Antibody Fv substitutions against bacterial large ribosomal subunit protein uL24

Target, uL24: MGMRIKKDDTVKVISGEYKGKIGKVLKTLPKEGKVIIEGVNFTKRHQRPTNQYREGGIIEREAPIYACKVMVVCPNCDKPTRVGHKKLESGEKVRVCKKCGEIIDKV

Starting heavy (HC) and light (LC) variable domains, each numbered sequentially: VH: EVKLEESGGGLVQPGGSMKLSCAASGFTFSEVEMDWVRQSPEKGLEWVAEIDDKEMGYAIHYAESVKGRFTVSRDDSKSSVYLQMNSLRAEDTGIYYCSGRSGYYWGQGTLVTVSA VL: QVVLTQSPGIMSASPGEKVTITCSASSSIRTLYWFQQKPGTSPKLWIYSVSKLASGVPARFRGSGSGTSYSLTISRMEAEDAATYYCQQPSETLSTFGGGTKLEIK

Backbone model:
Amino acid sequence: MGMRIKKDDTVKVISGEYKGKIGKVLKTLPKEGKVIIEGVNFTKRHQRPTNQYREGGIIEREAPIYACKVMVVCPNCDKPTRVGHKKLESGEKVRVCKKCGEIIDKV
Amino acid sequence: EVKLEESGGGLVQPGGSMKLSCAASGFTFSEVEMDWVRQSPEKGLEWVAEIDDKEMGYAIHYAESVKGRFTVSRDDSKSSVYLQMNSLRAEDTGIYYCSGRSGYYWGQGTLVTVSA
Amino acid sequence: QVVLTQSPGIMSASPGEKVTITCSASSSIRTLYWFQQKPGTSPKLWIYSVSKLASGVPARFRGSGSGTSYSLTISRMEAEDAATYYCQQPSETLSTFGGGTKLEIK
Repeated sequence: MGMRIKKDDTVKVISGEYKGKIGKVLKTLPKEGKVIIEGVNFTKRHQRPTNQYREGGIIEREAPIYACKVMVVCPNCDKPTRVGHKKLESGEKVRVCKKCGEIIDKV
Repeated sequence: EVKLEESGGGLVQPGGSMKLSCAASGFTFSEVEMDWVRQSPEKGLEWVAEIDDKEMGYAIHYAESVKGRFTVSRDDSKSSVYLQMNSLRAEDTGIYYCSGRSGYYWGQGTLVTVSA
Repeated sequence: QVVLTQSPGIMSASPGEKVTITCSASSSIRTLYWFQQKPGTSPKLWIYSVSKLASGVPARFRGSGSGTSYSLTISRMEAEDAATYYCQQPSETLSTFGGGTKLEIK
């Protein structure tokens, strides 16, 4: 899996049940090709009693969705975009927005 | 050098129709989202329509003021974007600009005058 | 749809004066562009992503803001800065412009 989508990116779901939803990436799962997006794909899971959650019960959490179903929303132009890459003079590789041409990552 | 050149403007009566064209060069047109933006003394700059690139399925959006009367289209083989304007009104009068790449590219505009 | 309200509509400044133009959004937005336009010419992208200067824009220009409140500042007015400035919210759908601020030289 490449570095197309990173934690804390804003992404838009472009296909499937959640098409049109926009949210922040909470976690990436590179080996599975999946991401967890804030506010998207809630599922129920059993929370066993613990010191922190003494009663336990059923809670809802965001479950993974396939990364191929989402696009990065560019922080510069605010549009869903493909990402390219370029190498800075420092040697660091950064993502660039293919719509506006600007760097997406903090440098 | 990037160039956008609008054409097709002129004088038209209320209720009439007109088709604007924008020819592009100097960039990979099929990878660039294109917009129509108009300008009048009364309203300043006003976004009219957008048509996205091939990867985004040529998704189209219109300003509420033109929805149902205007149709945007593109032909990537001719590096051109078009605006078909029907049921024209006096308030549609203005300079129509072709714009692209999120506002980095602008043409010089073509004047549309809707008047009896 | 987001409404952008620019203030003032028209202003004058003497050479060397600090100029501030504001743009208020009706709801929170993630980014904002500024365009400069001189009579008889098309708009030019001037500031993008709130605070980043487009190529060739003098360093005396500065963009700032977040949420619903944004500004363009010129640290020292020059005659060539006389123009109309428009803010724009460049969202994927329903992009909107402010009403413009005409900046004149005294």

All structures are computer models, and the effects on binding are predicted from their interfaces, not measured.

Trial 1. HC p.Ser102Arg, in CDR-H3, ranks higher than the starting design. Serine only grazes target Cys77, Lys79 and Cys100, whereas arginine lies against these and Lys99 and hydrogen-bonds to the Cys77 backbone. The added reach appears to outweigh both the like charge of nearby Lys79 and a lost hydrogen bond from LC Thr31 to the target Asn76 backbone. This variant becomes the template.

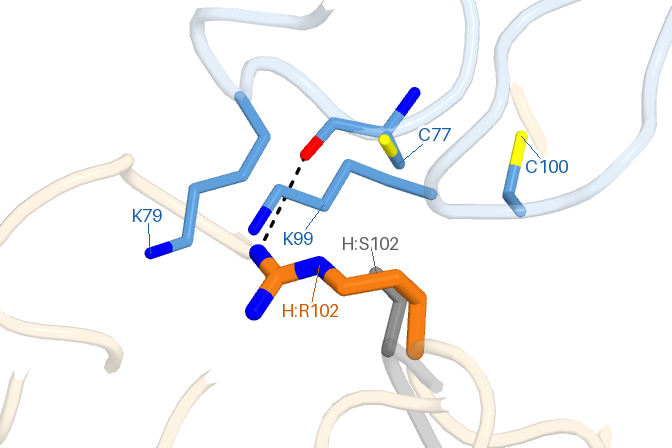
HC p.Ser102Arg, with the old side chain gray, the new one orange and target Cys77, Lys79, Lys99 and Cys100 blue. These views use one predicted model apiece and draw its polar contacts as dashes; some don't hold up in repeat predictions, and the text doesn't count them.

Trial 2. LC p.Tyr33Phe + p.Tyr48Arg, in CDR-L1 and the framework respectively, is predicted to boost binding. Phe33 gives up tyrosine's hydrogen bond to the target Asn76 backbone but still rests on Asn76 and Cys77. Arg48 replaces a hydrogen bond to target Glu102 with a salt bridge and hydrogen-bonds to Asn76. HC Tyr104 also gains a bond to Asn76, while LC Lys52 loses one. Charge pairing is a plausible benefit, although neither substitution is isolated. Both enter the template.

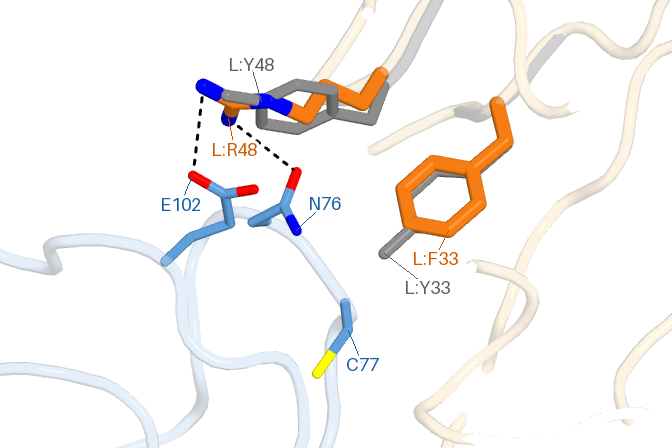
LC p.Tyr33Phe + p.Tyr48Arg beside target Asn76, Cys77 and Glu102.

Trial 3. With HC p.Asp52Trp + LC p.Thr31His, predicted affinity is far lower. In the template, Asp52 (CDR-H2) forms a salt bridge with target Lys99, and Thr31 (CDR-L1) hydrogen-bonds to the backbone of target Pro75 and Asn76 and touches Asp78. The variant cannot be placed reliably, so its contacts are unknown. Either bulky ring could disrupt these polar interactions, and the template stands.

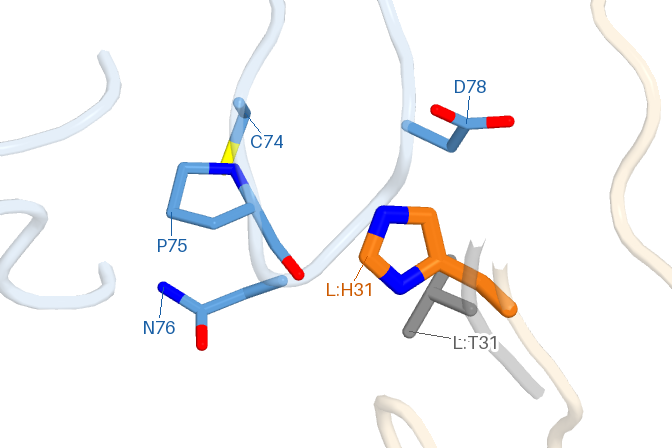
LC p.Thr31His near target Cys74, Pro75, Asn76 and Asp78.

Trial 4. HC p.Arg101His + LC p.Arg30Phe ranks far lower. Arg101 (CDR-H3) lies against target Cys100 and bonds to its backbone, and Arg30 (CDR-L1) pairs with target Asp78. The variant docks differently: His101 meets target Cys77, Asp78 and Lys79, and Phe30 meets Thr10, Ile22, Gly23 and Lys24. The arginines may help fix the antibody's orientation, but their roles cannot be separated here. Both are retained.

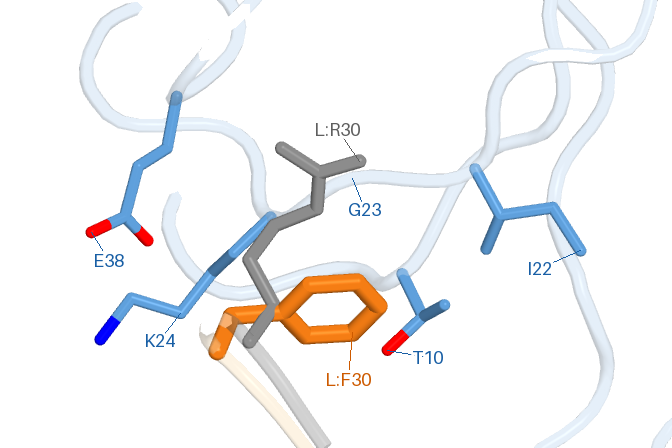
LC p.Arg30Phe with target Thr10, Ile22, Gly23, Lys24 and Glu38, the template antibody being superposed on the variant.

Trial 5. HC p.Arg102Lys is expected to hurt binding. Lysine still touches target Cys77 and Lys79, with the same unfavorable charge near the latter, but no longer lies against Lys99 or Cys100. Together with the serine comparison, this suggests that arginine's length and broad guanidinium group matter more than positive charge alone. Arg102 stays.

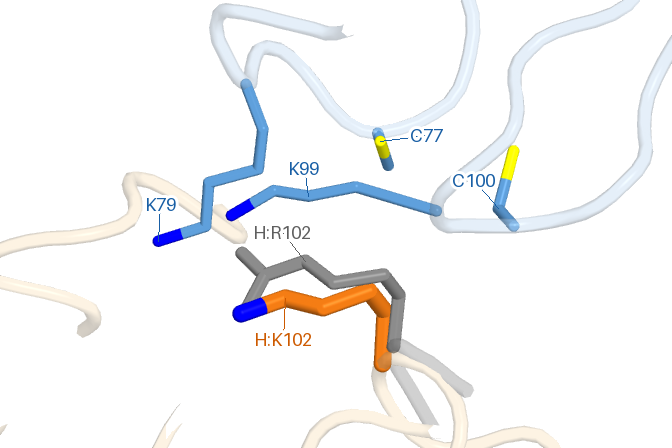
HC p.Arg102Lys among target Cys77, Lys79, Lys99 and Cys100.

Trial 6. HC p.Tyr104Phe, in CDR-H3, is a poorer predicted binder than the template. Removing the hydroxyl eliminates hydrogen bonds to target Asn76 and Glu102, and the remaining ring only brushes Cys100 and Glu102. LC Arg48 also loses its bond to Asn76, though LC Lys52 regains one. The hydroxyl seems to organize this polar cluster, and tyrosine is kept.

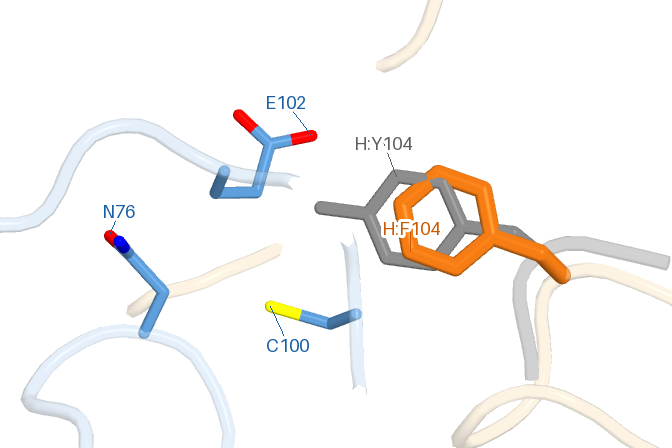
HC p.Tyr104Phe beside target Asn76, Cys100 and Glu102.

Trial 7. LC p.Arg30His + p.Arg48Asn is predicted to diminish binding sharply. The template's arginines form salt bridges with target Asp78 and Glu102, respectively, and Arg48 also bonds to Asn76. No dependable complex emerges for the variant. Shorter, largely neutral side chains are probably poor partners for these carboxylates, and neither is adopted.

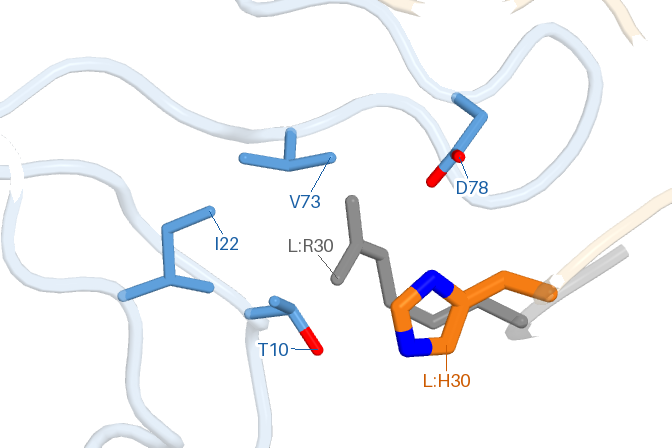
LC p.Arg30His near target Thr10, Ile22, Val73 and Asp78.

Trial 8. LC p.Thr31Leu ranks far below the template and is discarded. The model finds no convincing placement for the antibody. Leucine lacks the hydroxyl with which threonine can bond to the backbone of target Pro75 and Asn76, and it would put a larger nonpolar group beside Asp78. This position therefore seems to need a small, polar side chain, which may also partly explain trial 3.

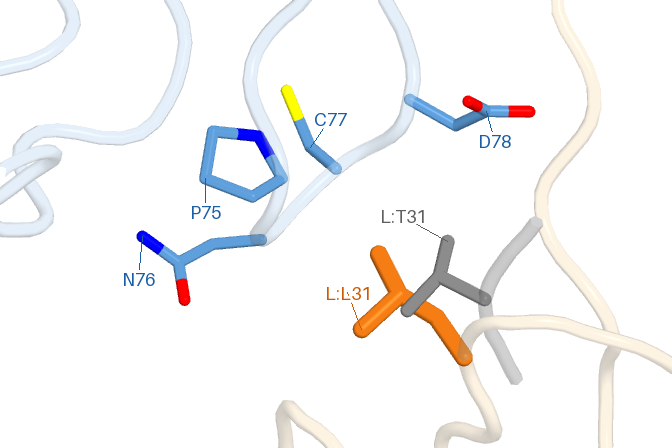
LC p.Thr31Leu beside target Pro75, Asn76, Cys77 and Asp78.

Trial 9. For LC p.Thr31Ile + p.Phe33Leu, predicted affinity is much lower, and the binding geometry is unresolved. Isoleucine keeps threonine's branching but cannot make its side-chain hydrogen bonds to the target backbone. Leu33 removes the flat ring that covers target Asn76 and Cys77. Given trial 8, the change at LC position 31 could suffice, leaving the effect of Leu33 unknown. The template is unchanged.

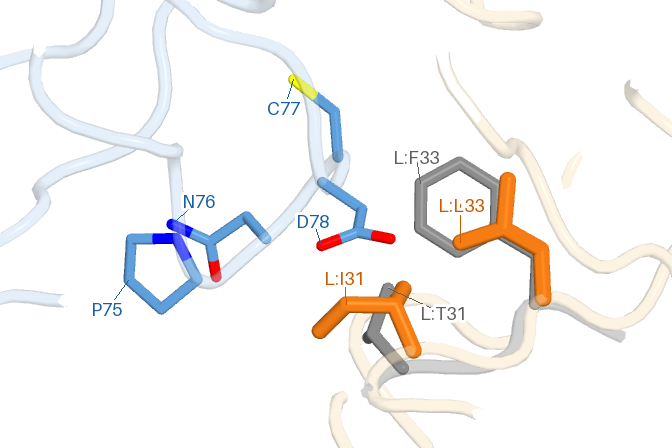
LC p.Thr31Ile + p.Phe33Leu along target Pro75, Asn76, Cys77 and Asp78.

Trial 10. HC p.Met56Asp + p.Gly57Asn, both in CDR-H2, is expected to help binding. Asp56 trades methionine's nonpolar contact with target Met71 for salt bridges to Arg82 and Lys99. Neighboring acids rearrange: HC Asp52 gains target Lys79 and HC Asp53 gains Lys99, while HC Glu33 loses Lys99. Position 57 makes no persistent target contact before or after. A better charge match to this basic patch is the likely explanation, though Asn57 could influence loop shape. Both substitutions are carried forward.

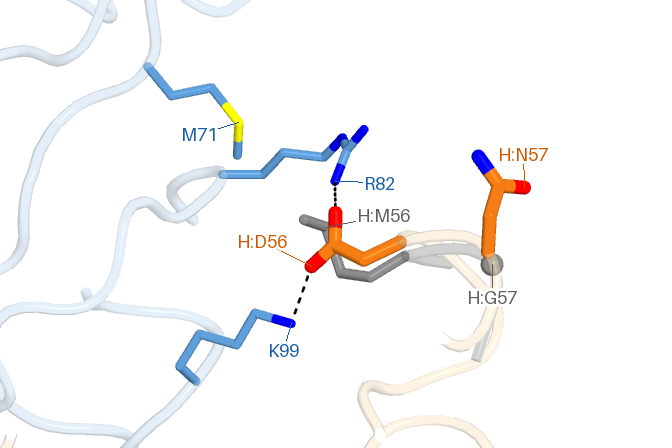
HC p.Met56Asp + p.Gly57Asn with target Met71, Arg82 and Lys99.

Trial 11. HC p.Asp56Glu + LC p.Pro90Val is a much poorer predicted binder. Glutamate preserves the charge that engages target Arg82 and Lys99 but lengthens the side chain. Valine replaces a CDR-L3 proline that rests on target Cys77 and may constrain its own loop. Without a trustworthy model of the complex, contacts cannot show which substitution is responsible. Neither is kept.

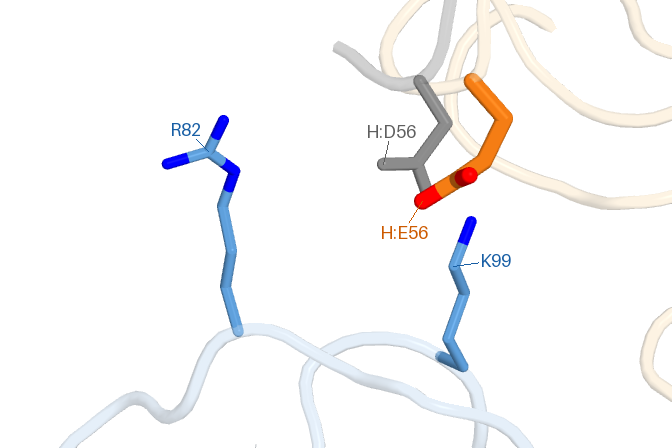
HC p.Asp56Glu beside target Arg82 and Lys99.

Trial 12. HC p.Asp52Leu + LC p.Pro90Leu ranks much lower. Leu52 forfeits the salt bridges to target Lys79 and Lys99 and only skims Lys79, whereas Leu90 maintains contact with target Cys77. HC Asp56 also loses target Arg82, and HC Arg102 loses Lys99 and Cys100. The contacts point toward the missing acid, but a cost from replacing proline cannot be excluded. The template stands.

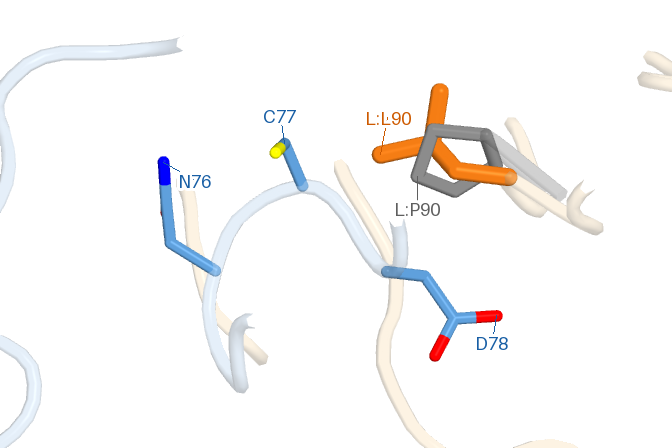
LC p.Pro90Leu near target Asn76, Cys77 and Asp78.

Trial 13. Predicted affinity is higher with LC p.Ser49Lys + p.Glu92Asp. Lys49 (CDR-L2) exchanges serine's hydrogen bond to target Asn76 for packing along Pro75 and Asn76, and LC Thr31 now also lies against Asn76. Asp92 (CDR-L3) preserves the salt bridge to target Lys12 and the contact with Pro80, adding a salt bridge and a backbone hydrogen bond to Lys79. The shorter acid may sit better between the lysines, although either substitution could supply the gain. The template takes both.

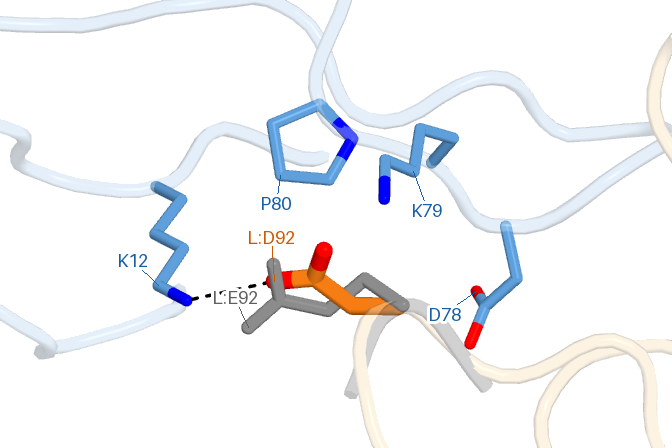
LC p.Glu92Asp with target Lys12, Asp78, Lys79 and Pro80.

Trial 14. HC p.Tyr104Ser is predicted to diminish binding greatly. Tyrosine bonds to target Asn76 and Glu102 and covers Cys100 and Glu102, while serine makes no lasting target contact. LC Arg48 again loses its bond to Asn76, and a new salt bridge from LC Lys52 to Glu102 evidently does not compensate. With trial 6, this implies a need for both the hydroxyl and the ring that positions it. Tyr104 remains.

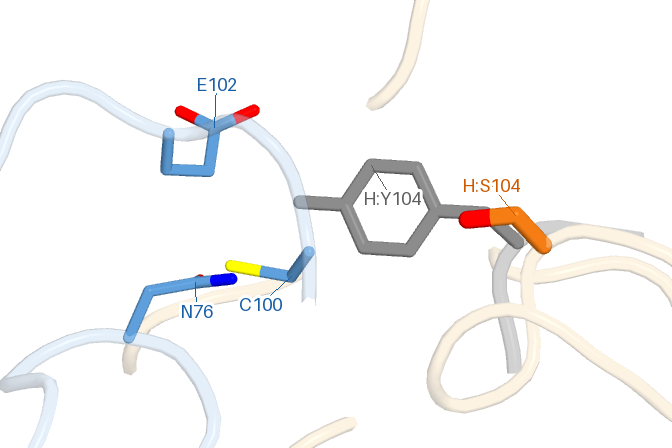
HC p.Tyr104Ser beside target Asn76, Cys100 and Glu102.

Trial 15. LC p.Arg30Leu + p.Arg48Ala is expected to hurt binding severely, and the variant has no reliable docked arrangement. In the template, Arg30 touches target Ile22 and pairs with Asp78, while Arg48 engages Asn76 and Glu102. Leucine might preserve a nonpolar contact, but neither replacement can form a salt bridge. The result echoes trial 7, and both arginines stay.

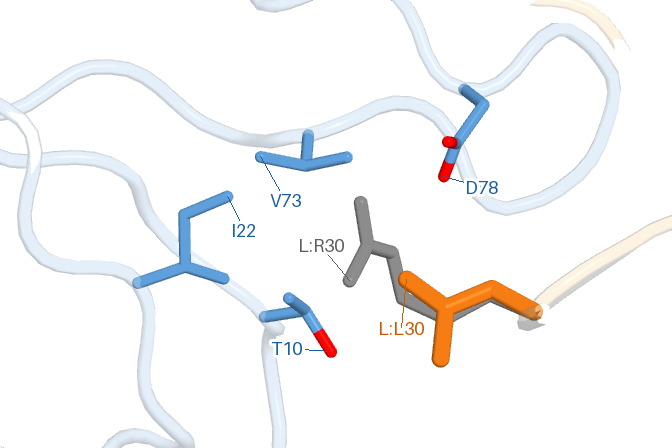
LC p.Arg30Leu near target Thr10, Ile22, Val73 and Asp78, with the variant superposed on the template complex.

Trial 16. LC p.Arg48Ala alone ranks lower and is not adopted. Alanine loses the salt bridge to target Glu102 and the hydrogen bond to Asn76, which it scarcely reaches. LC Lys52 takes over the pairing with Glu102, and LC Lys49 gains a backbone hydrogen bond to Asn76, perhaps cushioning the loss. The milder outcome than in trial 15 suggests that Arg30 makes its own contribution.

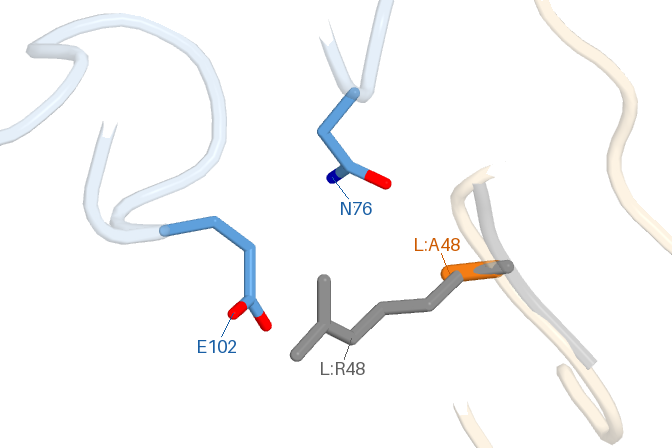
LC p.Arg48Ala beside target Asn76 and Glu102.

The best design is the trial 13 variant, which ranks far higher than the start and has a confidently modelled interface. It carries HC p.Met56Asp + p.Gly57Asn + p.Ser102Arg and LC p.Tyr33Phe + p.Tyr48Arg + p.Ser49Lys + p.Glu92Asp.

Final sequences: VH: EVKLEESGGGLVQPGGSMKLSCAASGFTFSEVEMDWVRQSPEKGLEWVAEIDDKEDNYAIHYAESVKGRFTVSRDDSKSSVYLQMNSLRAEDTGIYYCSGRRGYYWGQGTLVTVSA VL: QVVLTQSPGIMSASPGEKVTITCSASSSIRTLFWFQQKPGTSPKLWIRKVSKLASGVPARFRGSGSGTSYSLTISRMEAEDAATYYCQQPSDTLSTFGGGTKLEIK

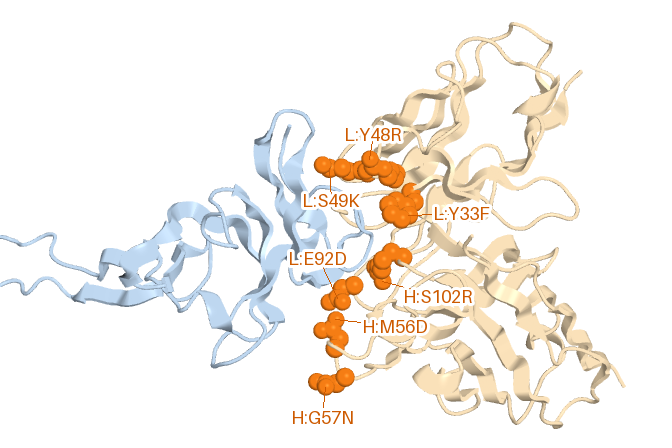
The whole final complex, with the target pale blue, the antibody pale orange and side chains that differ from the start as orange spheres.

The predictions favor a binder that matches each charged patch on uL24. Target Lys79, Arg82 and Lys99 are met by acids at HC positions 33, 50, 52, 53, 55 and 56, while LC Asp92 spans target Lys12 and Lys79. Target Asp78 and Glu102 are best served, among the residues tried, by arginines at LC positions 30 and 48.

On the target loops bearing Asn76, Cys77 and Cys100, the models prefer close fit and well-placed hydrogen bonds: arginine at HC position 102, tyrosine at HC position 104 and a small, polar threonine at LC position 31. HC Arg101 and LC Phe33, Lys49 and Pro90 complete this surface, though none is tested alone. The predictions argue against enlarging LC Thr31 or removing its hydroxyl, stripping HC Tyr104 of its ring or hydroxyl, shortening HC Arg102, and replacing salt-bridging residues with neutral ones.